The target is a TFIIB-type zinc ribbon-containing protein.

Target sequence: MAGGDGRSVVPARLPDDFLGRLVVDCPACGGYAAILPRDPSDVQASAARRMVCRDCGATRDKPQTPNGAPIDPFMGLAPRFRAATRHGDLVAWNEAHLDYLETYLSGRIRVEQRSADPAAPRNQTIVSRLPAWAKSAKNRDEILRAVERVPRERG

Starting minibinder sequence: MSEAYLFLLPAELEKLLALGAGLTLEEVRARPRASRGRIEFPDGTTALLRVGKIPPESDDPDDPPFWVALYAPEPAAAIEAKARRTVAQ

A model of the two together, with the target as the first chain:
Amino acid sequence: MAGGDGRSVVPARLPDDFLGRLVVDCPACGGYAAILPRDPSDVQASAARRMVCRDCGATRDKPQTPNGAPIDPFMGLAPRFRAATRHGDLVAWNEAHLDYLETYLSGRIRVEQRSADPAAPRNQTIVSRLPAWAKSAKNRDEILRAVERVPRERG
Amino acid sequence: MSEAYLFLLPAELEKLLALGAGLTLEEVRARPRASRGRIEFPDGTTALLRVGKIPPESDDPDDPPFWVALYAPEPAAAIEAKARRTVAQ
């Protein structure tokens, strides 16, 4: 019984679930850099953050974003995990986000389990915010292959 | 493999390096780039370690001058929890 029923089932996830570590191209060397909340208890997009490149050691700090100012937790840096397709790019913020997308896309029937909390936002989940072309059954194999080709930076 | 990151004071970093990293605090301070090591936690599991300096923004002694990345097979939250227990001793 190989392959099961072709279903992929994922829990609802918000983009904010992945704010704790944002992976970018290092502006100094092009290597693997992570942007982290400076205070680990404050993971909001507006929080003070620090980029650290694990390859060259470069660092860059961003103060907490003032009220009313534009919020950019990526500090204007390029996300490292990008799956390019003829329809557009899918971006993942870190390996967990990329794995989540790959799991969702791997089934012929793709299911997002709704949160049991009735107050939970439905239109803000990662799946609900995917472009229609990424959720289309006819595009599945193309999109999945593009996501699978994104390097996972092992070792 | 997962990564966990910490920002550490000198005394906290020394506690992690004491887990067999093969690096001293003085060596980390002397190097211009990130240093590499391998540590073993008391539970017998290991992590690859990368460590570097954070340039000072102020004289605040509570502002951690070091960053550490730990790379291990466990989930990142588990790696971070072990590291925080180590440095909190």

All structures and binding outcomes here are computed rather than measured, and experiments might show otherwise.

The first trial makes E3V in the starting design, and the predicted grip on the target loosens sharply. In the baseline, E3 on the binder's first strand forms a salt bridge with target R54 and a hydrogen bond to target Y32, and rests against both. Valine can make neither polar interaction, which plausibly accounts for the loss. The variant has no reliably modelled placement, so its contacts cannot be compared, and the starting design remains the baseline.

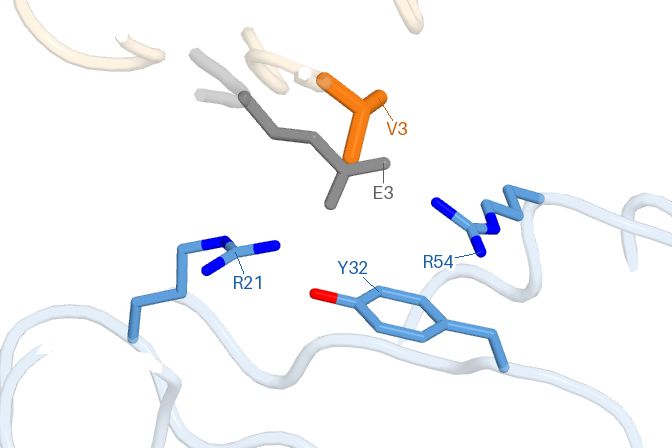
E3V is shown with target R21, Y32 and R54, with the old side chain in gray, the new one in orange and target residues in blue. In every panel, a dashed line is a polar contact in that particular model; a bond that most other predictions lack is treated as absent in the text.

For the R50I/D63E/Y71Q variant, the interface is predicted to bind better. Binder R50, on the third strand, pairs with target D55 and hydrogen bonds to the backbone of target R54, but also brings its positive charge close to that arginine. I50 keeps the packing against R54 without the charge, while binder R36 takes over the salt bridge and backbone bond. In a loop, E63 preserves the salt bridge that D63 makes with target R38. On the fourth strand, Y71 lies against target G155, whereas Q71 only grazes target R54. Binder E3 loses its contact with target Y32 and is no longer near the like charge of target E95.

Relief of charge repulsion is a reasonable explanation, although no single mutation can be credited. All three are carried forward as the new baseline.

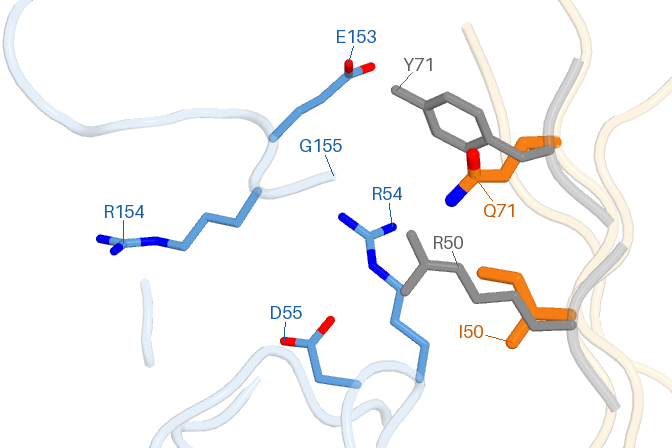
R50I and Y71Q are shown with target R54, D55, E153, R154 and G155.

According to the prediction, E3Y/K53M/E57T makes the binder worse at holding the target. Y3 hydrogen bonds to target R54 and lies against target R54 and G155, but the salt bridge of E3 is gone. Binder position 53, on the third strand, skims target T59 as either lysine or methionine. In a loop, T57 replaces a like-charge approach to target D61 with packing, and several neighbouring contacts rearrange. The lost charge pair at position 3 may outweigh any gains, though this trial does not separate the mutations. None is kept.

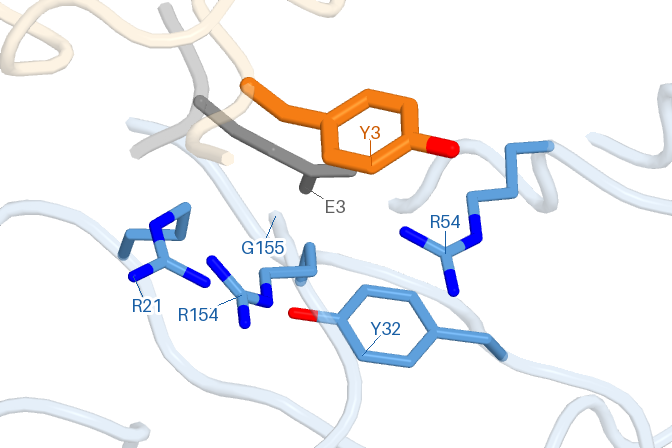
E3Y is shown with target R21, Y32, R54, R154 and G155.

Introduced into this binder, F7Y is an essentially neutral change for predicted binding. F7, on the first strand, sits against target L36, R38 and R50. Tyrosine keeps these contacts, reaches target P40 and adds a hydrogen bond to the backbone of target P37. Elsewhere, backbone hydrogen bonds appear and binder R36 loses its salt bridge with target D55. The shared aromatic ring probably does the useful work, and the new bond at position 7 may only repay the cost of taking a hydroxyl out of water. The baseline retains F7.

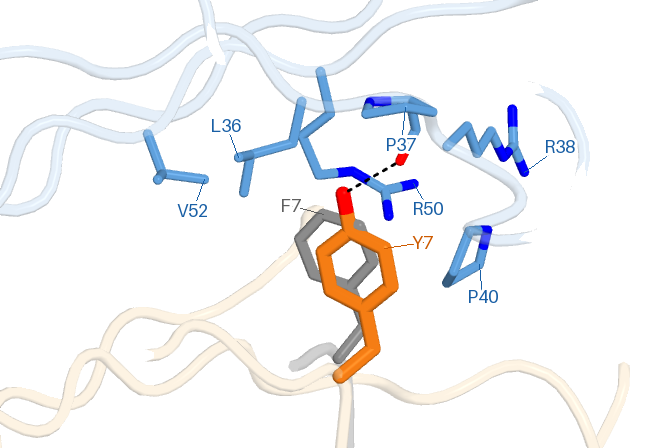
F7Y is shown with target L36, P37, R38, P40, R50 and V52.

W67Y is expected to impair binding severely. W67, on the binder's fourth strand, covers target V52, C53 and R54. Y67 instead lies against target V52 and T59 and hydrogen bonds to the backbone of target C53. The mutation both shrinks the ring system and introduces a hydroxyl, and either could be costly on this patch. The added hydrogen bond evidently does not compensate, and W67 stays.

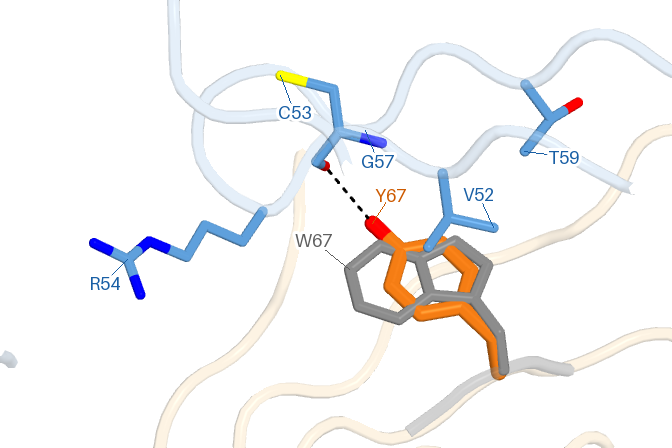
W67Y is shown with target V52, C53, R54, G57 and T59.

Once Y5E is introduced, the design becomes a far weaker binder in the prediction. Y5, on the first strand, nestles against target R21, A34, L36 and V52, a largely nonpolar surface. Glutamate removes the ring and would put a charge on that surface, a penalty that the nearby arginine seems unable to offset. No dependable complex is obtained for the variant, so this reading rests on the contacts of the tyrosine. The mutation is dropped.

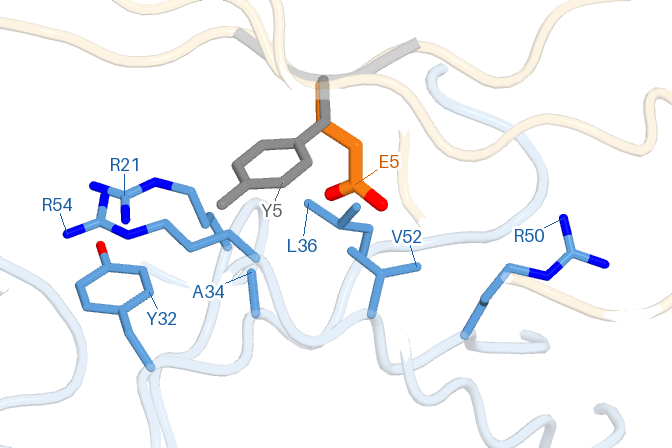
Y5E is overlaid on the baseline pose, with target R21, Y32, A34, L36, R50, V52 and R54.

The modelled grip of the W67F/A76P/A78E variant neither tightens nor loosens appreciably. Binder positions 76 and 78, on the third helix, have no lasting contact with the target before or after. F67 stays on target V52 and trades target C53 and R54 for G57 and T59, while the backbone of binder A34 gains a hydrogen bond to that of target C56.

Phenylalanine gives up the same packing as tyrosine, so ring size alone is unlikely to explain the W67Y result. A poorly accommodated hydroxyl is the likelier cause, with the caveat that the helix mutations could mask some cost of F67. The baseline is unchanged.

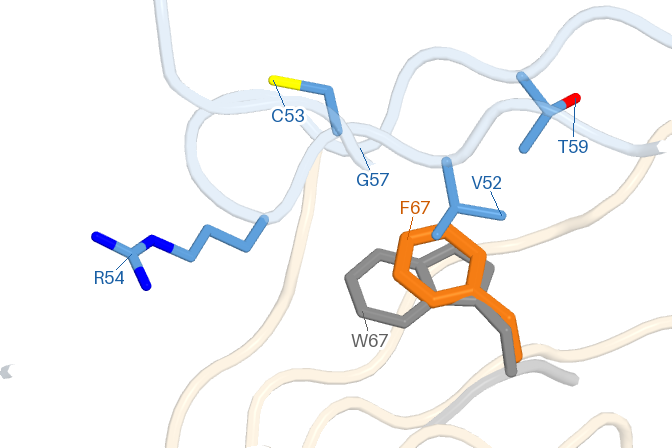
W67F is shown with target V52, C53, R54, G57 and T59.

For the R36K variant, the computed interface binds about as well as the baseline. R36, on the binder's second strand, forms a salt bridge with target D55 and a hydrogen bond to the backbone of target R54. K36 holds no persistent contact with the target. These interactions therefore appear dispensable, perhaps because water competes well for them, although lysine does preserve the positive charge. R36 is retained.

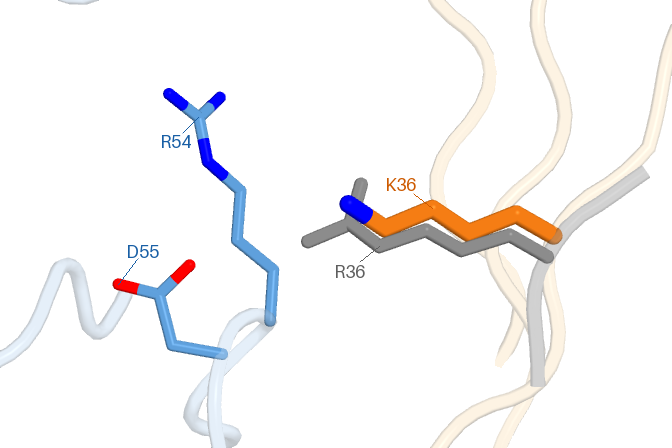
R36K is shown with target R54 and D55.

According to the prediction, E3Q/R33Y/Q71W makes the binder much worse at holding the target. In the baseline, E3 pairs with target R54, loop residue R33 leans on target C56, and Q71 only brushes target R54. The variant cannot be placed on the target with confidence, leaving its contacts unknown. Glutamine has nearly the shape of glutamate without its charge, so the result fits the other substitutions at position 3, but the two new aromatic side chains may also contribute. The set is discarded.

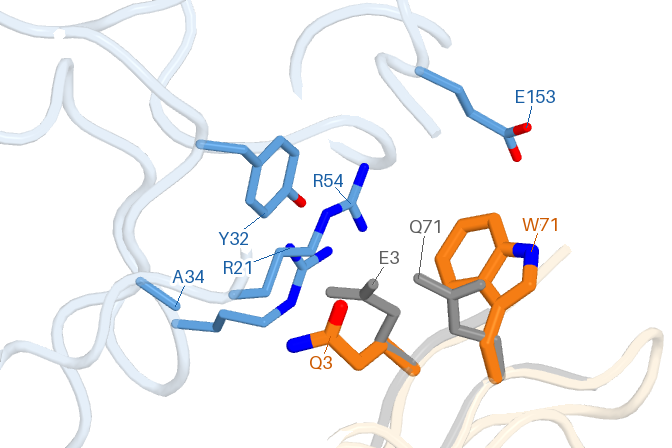
E3Q and Q71W are overlaid on the baseline pose, with target R21, Y32, A34, R54 and E153.

Introduced together, Y5V/R36H/E57Q is a major setback for predicted binding. Valine is hydrophobic, but probably too short to span target R21, A34, L36 and V52 as Y5 does. R36H removes the arginine that pairs with target D55, and E57Q removes a negative charge near target D61. No trustworthy bound arrangement emerges. Given the separate results for Y5E and R36K, the loss of Y5 is the leading suspect, though it is not isolated here. The baseline stands.

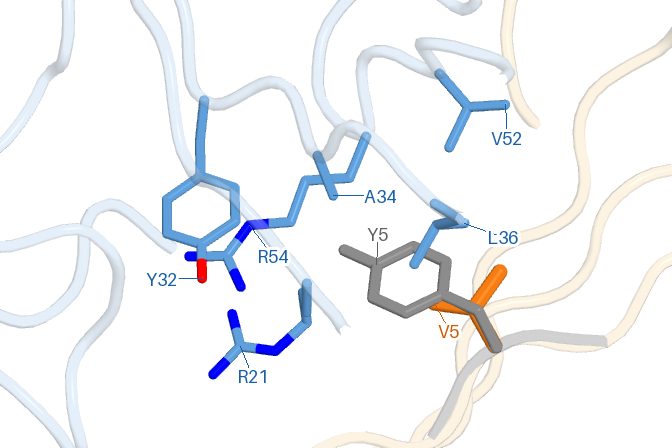
Y5V is overlaid on the baseline pose, with target R21, Y32, A34, L36, V52 and R54.

T86I probably makes little difference to binding, as modelled. Position 86 lies on the binder's third helix, and neither threonine nor isoleucine makes sustained contact with the target. The added hydrophobic surface thus appears to have nothing on the target to engage, and the mutation is not carried forward.

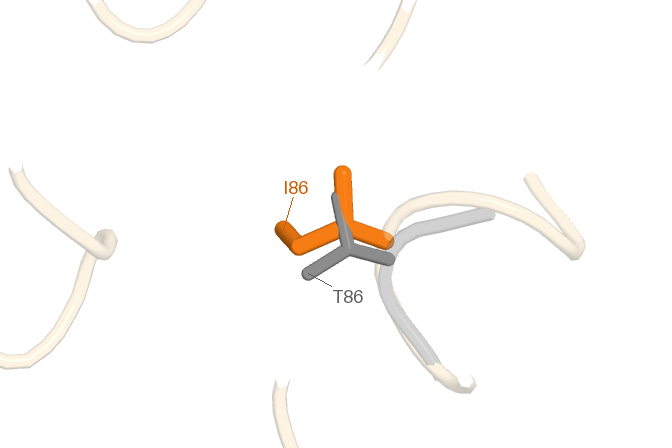
T86I is shown with no target residue close enough to be drawn.

Once A34P is introduced, the design is predicted to become a tighter binder. Binder A34 sits in a loop and makes only glancing contact with target R54, C56 and G57. P34 settles against target D55, C56 and G57, and binder E3 regains its hydrogen bond to target Y32. The compact proline ring probably fits this bend in the target chain, and its restricted backbone may also steady the binder loop. A34P joins the baseline.

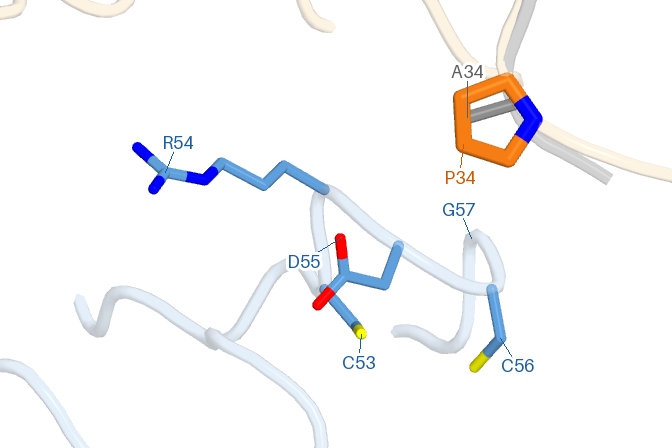
A34P is shown with target C53, R54, D55, C56 and G57.

The predicted grip of the P34W variant loosens greatly against this new baseline. Tryptophan makes a hydrogen bond to the backbone of target D55 but loses the packing of proline along target D55, C56 and G57. The changes extend further: binder Y5 leaves target V52, binder W67 leaves target C53, and binder R36 loses its salt bridge. New contacts of binder F7 with target V52 and binder R84 with target P40 do not make up the difference. The site seems to suit a compact residue, with a bulky one disturbing the surrounding fit. P34 stays.

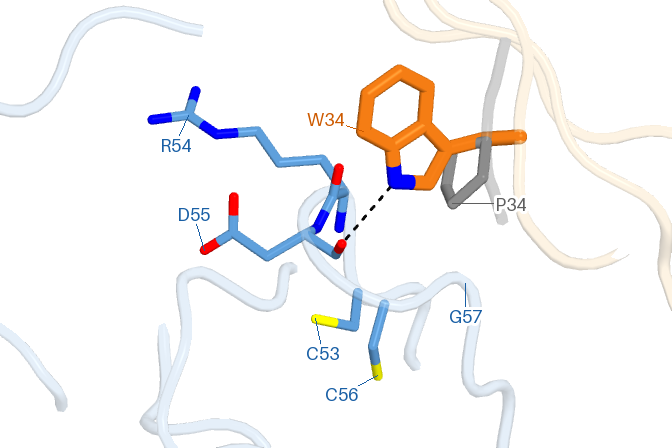
P34W is shown with target C53, R54, D55, C56 and G57.

For the F7V/P55A/W67F variant, the modelled interface binds far worse. F7 rests on target L36 and R50, whereas V7 has no stable contact. In a binder loop, A55 loses the faint contact of P55 with target T59, and F67 retains only target V52. The binder also shifts on the target, and its E63 no longer pairs with target R38. Because W67F is tolerated in an earlier combination, removal of the ring at position 7 is the likelier cause, though shrinking both aromatics together may compound the loss. These mutations are not kept.

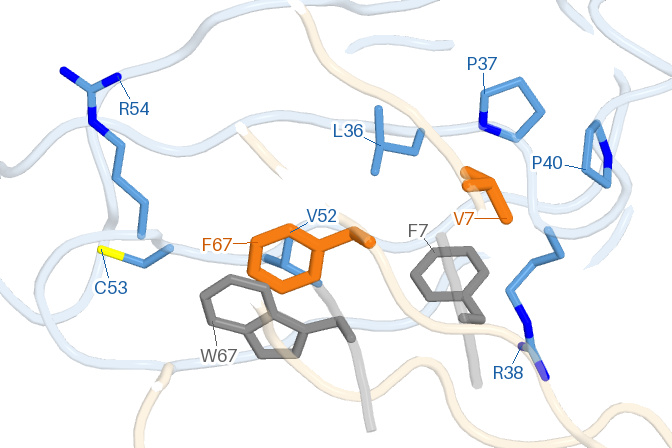
W67F and F7V are shown with target L36, P37, R38, P40, V52, C53 and R54.

According to the prediction, F7D/E57H/W67D leaves the binder far less able to hold the target. Short, charged aspartates replace the rings that cover target L36 and R50 and target V52, C53 and R54. E57H removes the like charge near target D61, but any benefit is hidden in the combination. The variant's position on the target is too uncertain to read contacts from. Loss of aromatic packing at both sites is the probable explanation, and the baseline is retained.

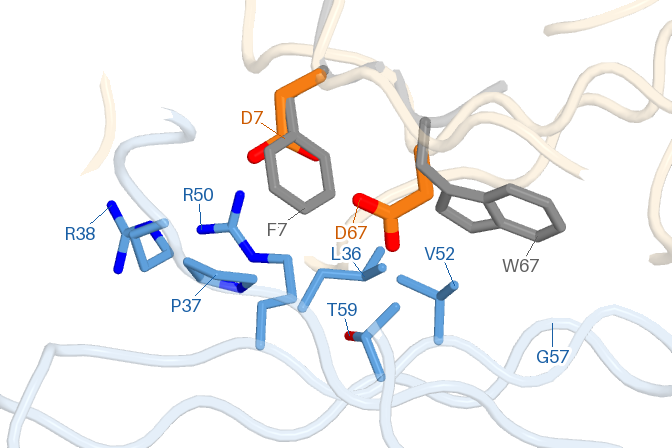
W67D and F7D are overlaid on the baseline pose, with target L36, P37, R38, R50, V52, G57 and T59.

The highest-ranked design of the series carries A34P/R50I/D63E/Y71Q. It is predicted to bind far better than the starting design, and its interface is modelled with confidence.

Final sequence: MSEAYLFLLPAELEKLLALGAGLTLEEVRARPRPSRGRIEFPDGTTALLIVGKIPPESDDPDEPPFWVALQAPEPAAAIEAKARRTVAQ

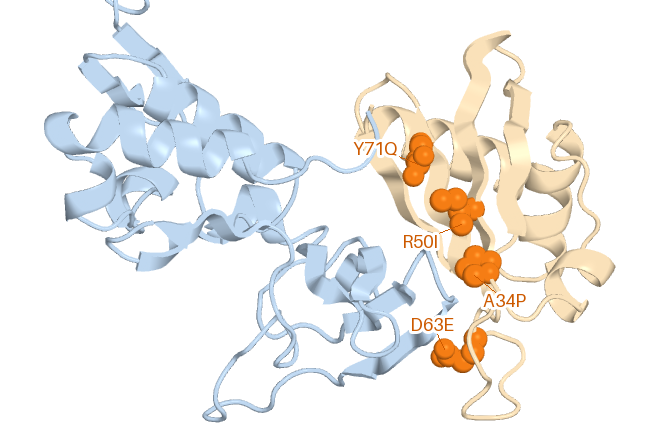
The whole final complex is shown with the target in pale blue, the binder in pale orange and the side chains that differ from the start as orange spheres.

Against this target, the predictions favor aromatic side chains on the binder's strands covering the surface around target L36 and V52. Binder position 5 does best with tyrosine among the residues tried, and position 7 accepts phenylalanine or tyrosine. Position 67 takes tryptophan and, in one combination, phenylalanine, but fares badly with tyrosine. Beside this patch, the predictions favor glutamate at binder position 3 to pair with target R54, and a compact proline at binder position 34 against target D55, C56 and G57. An uncharged, hydrophobic residue at binder position 50 also appears to suit target R54, although that evidence comes from a combined change. An acidic residue at binder position 63 pairs with target R38, but its importance is not tested alone.

The changes to avoid are removing the charge at binder position 3, replacing the interface rings with small or acidic side chains, and adding bulk at position 34. Extra hydrogen bonds are no guarantee of better predicted binding, and the predictions favor keeping close packing over trading it for a new polar contact.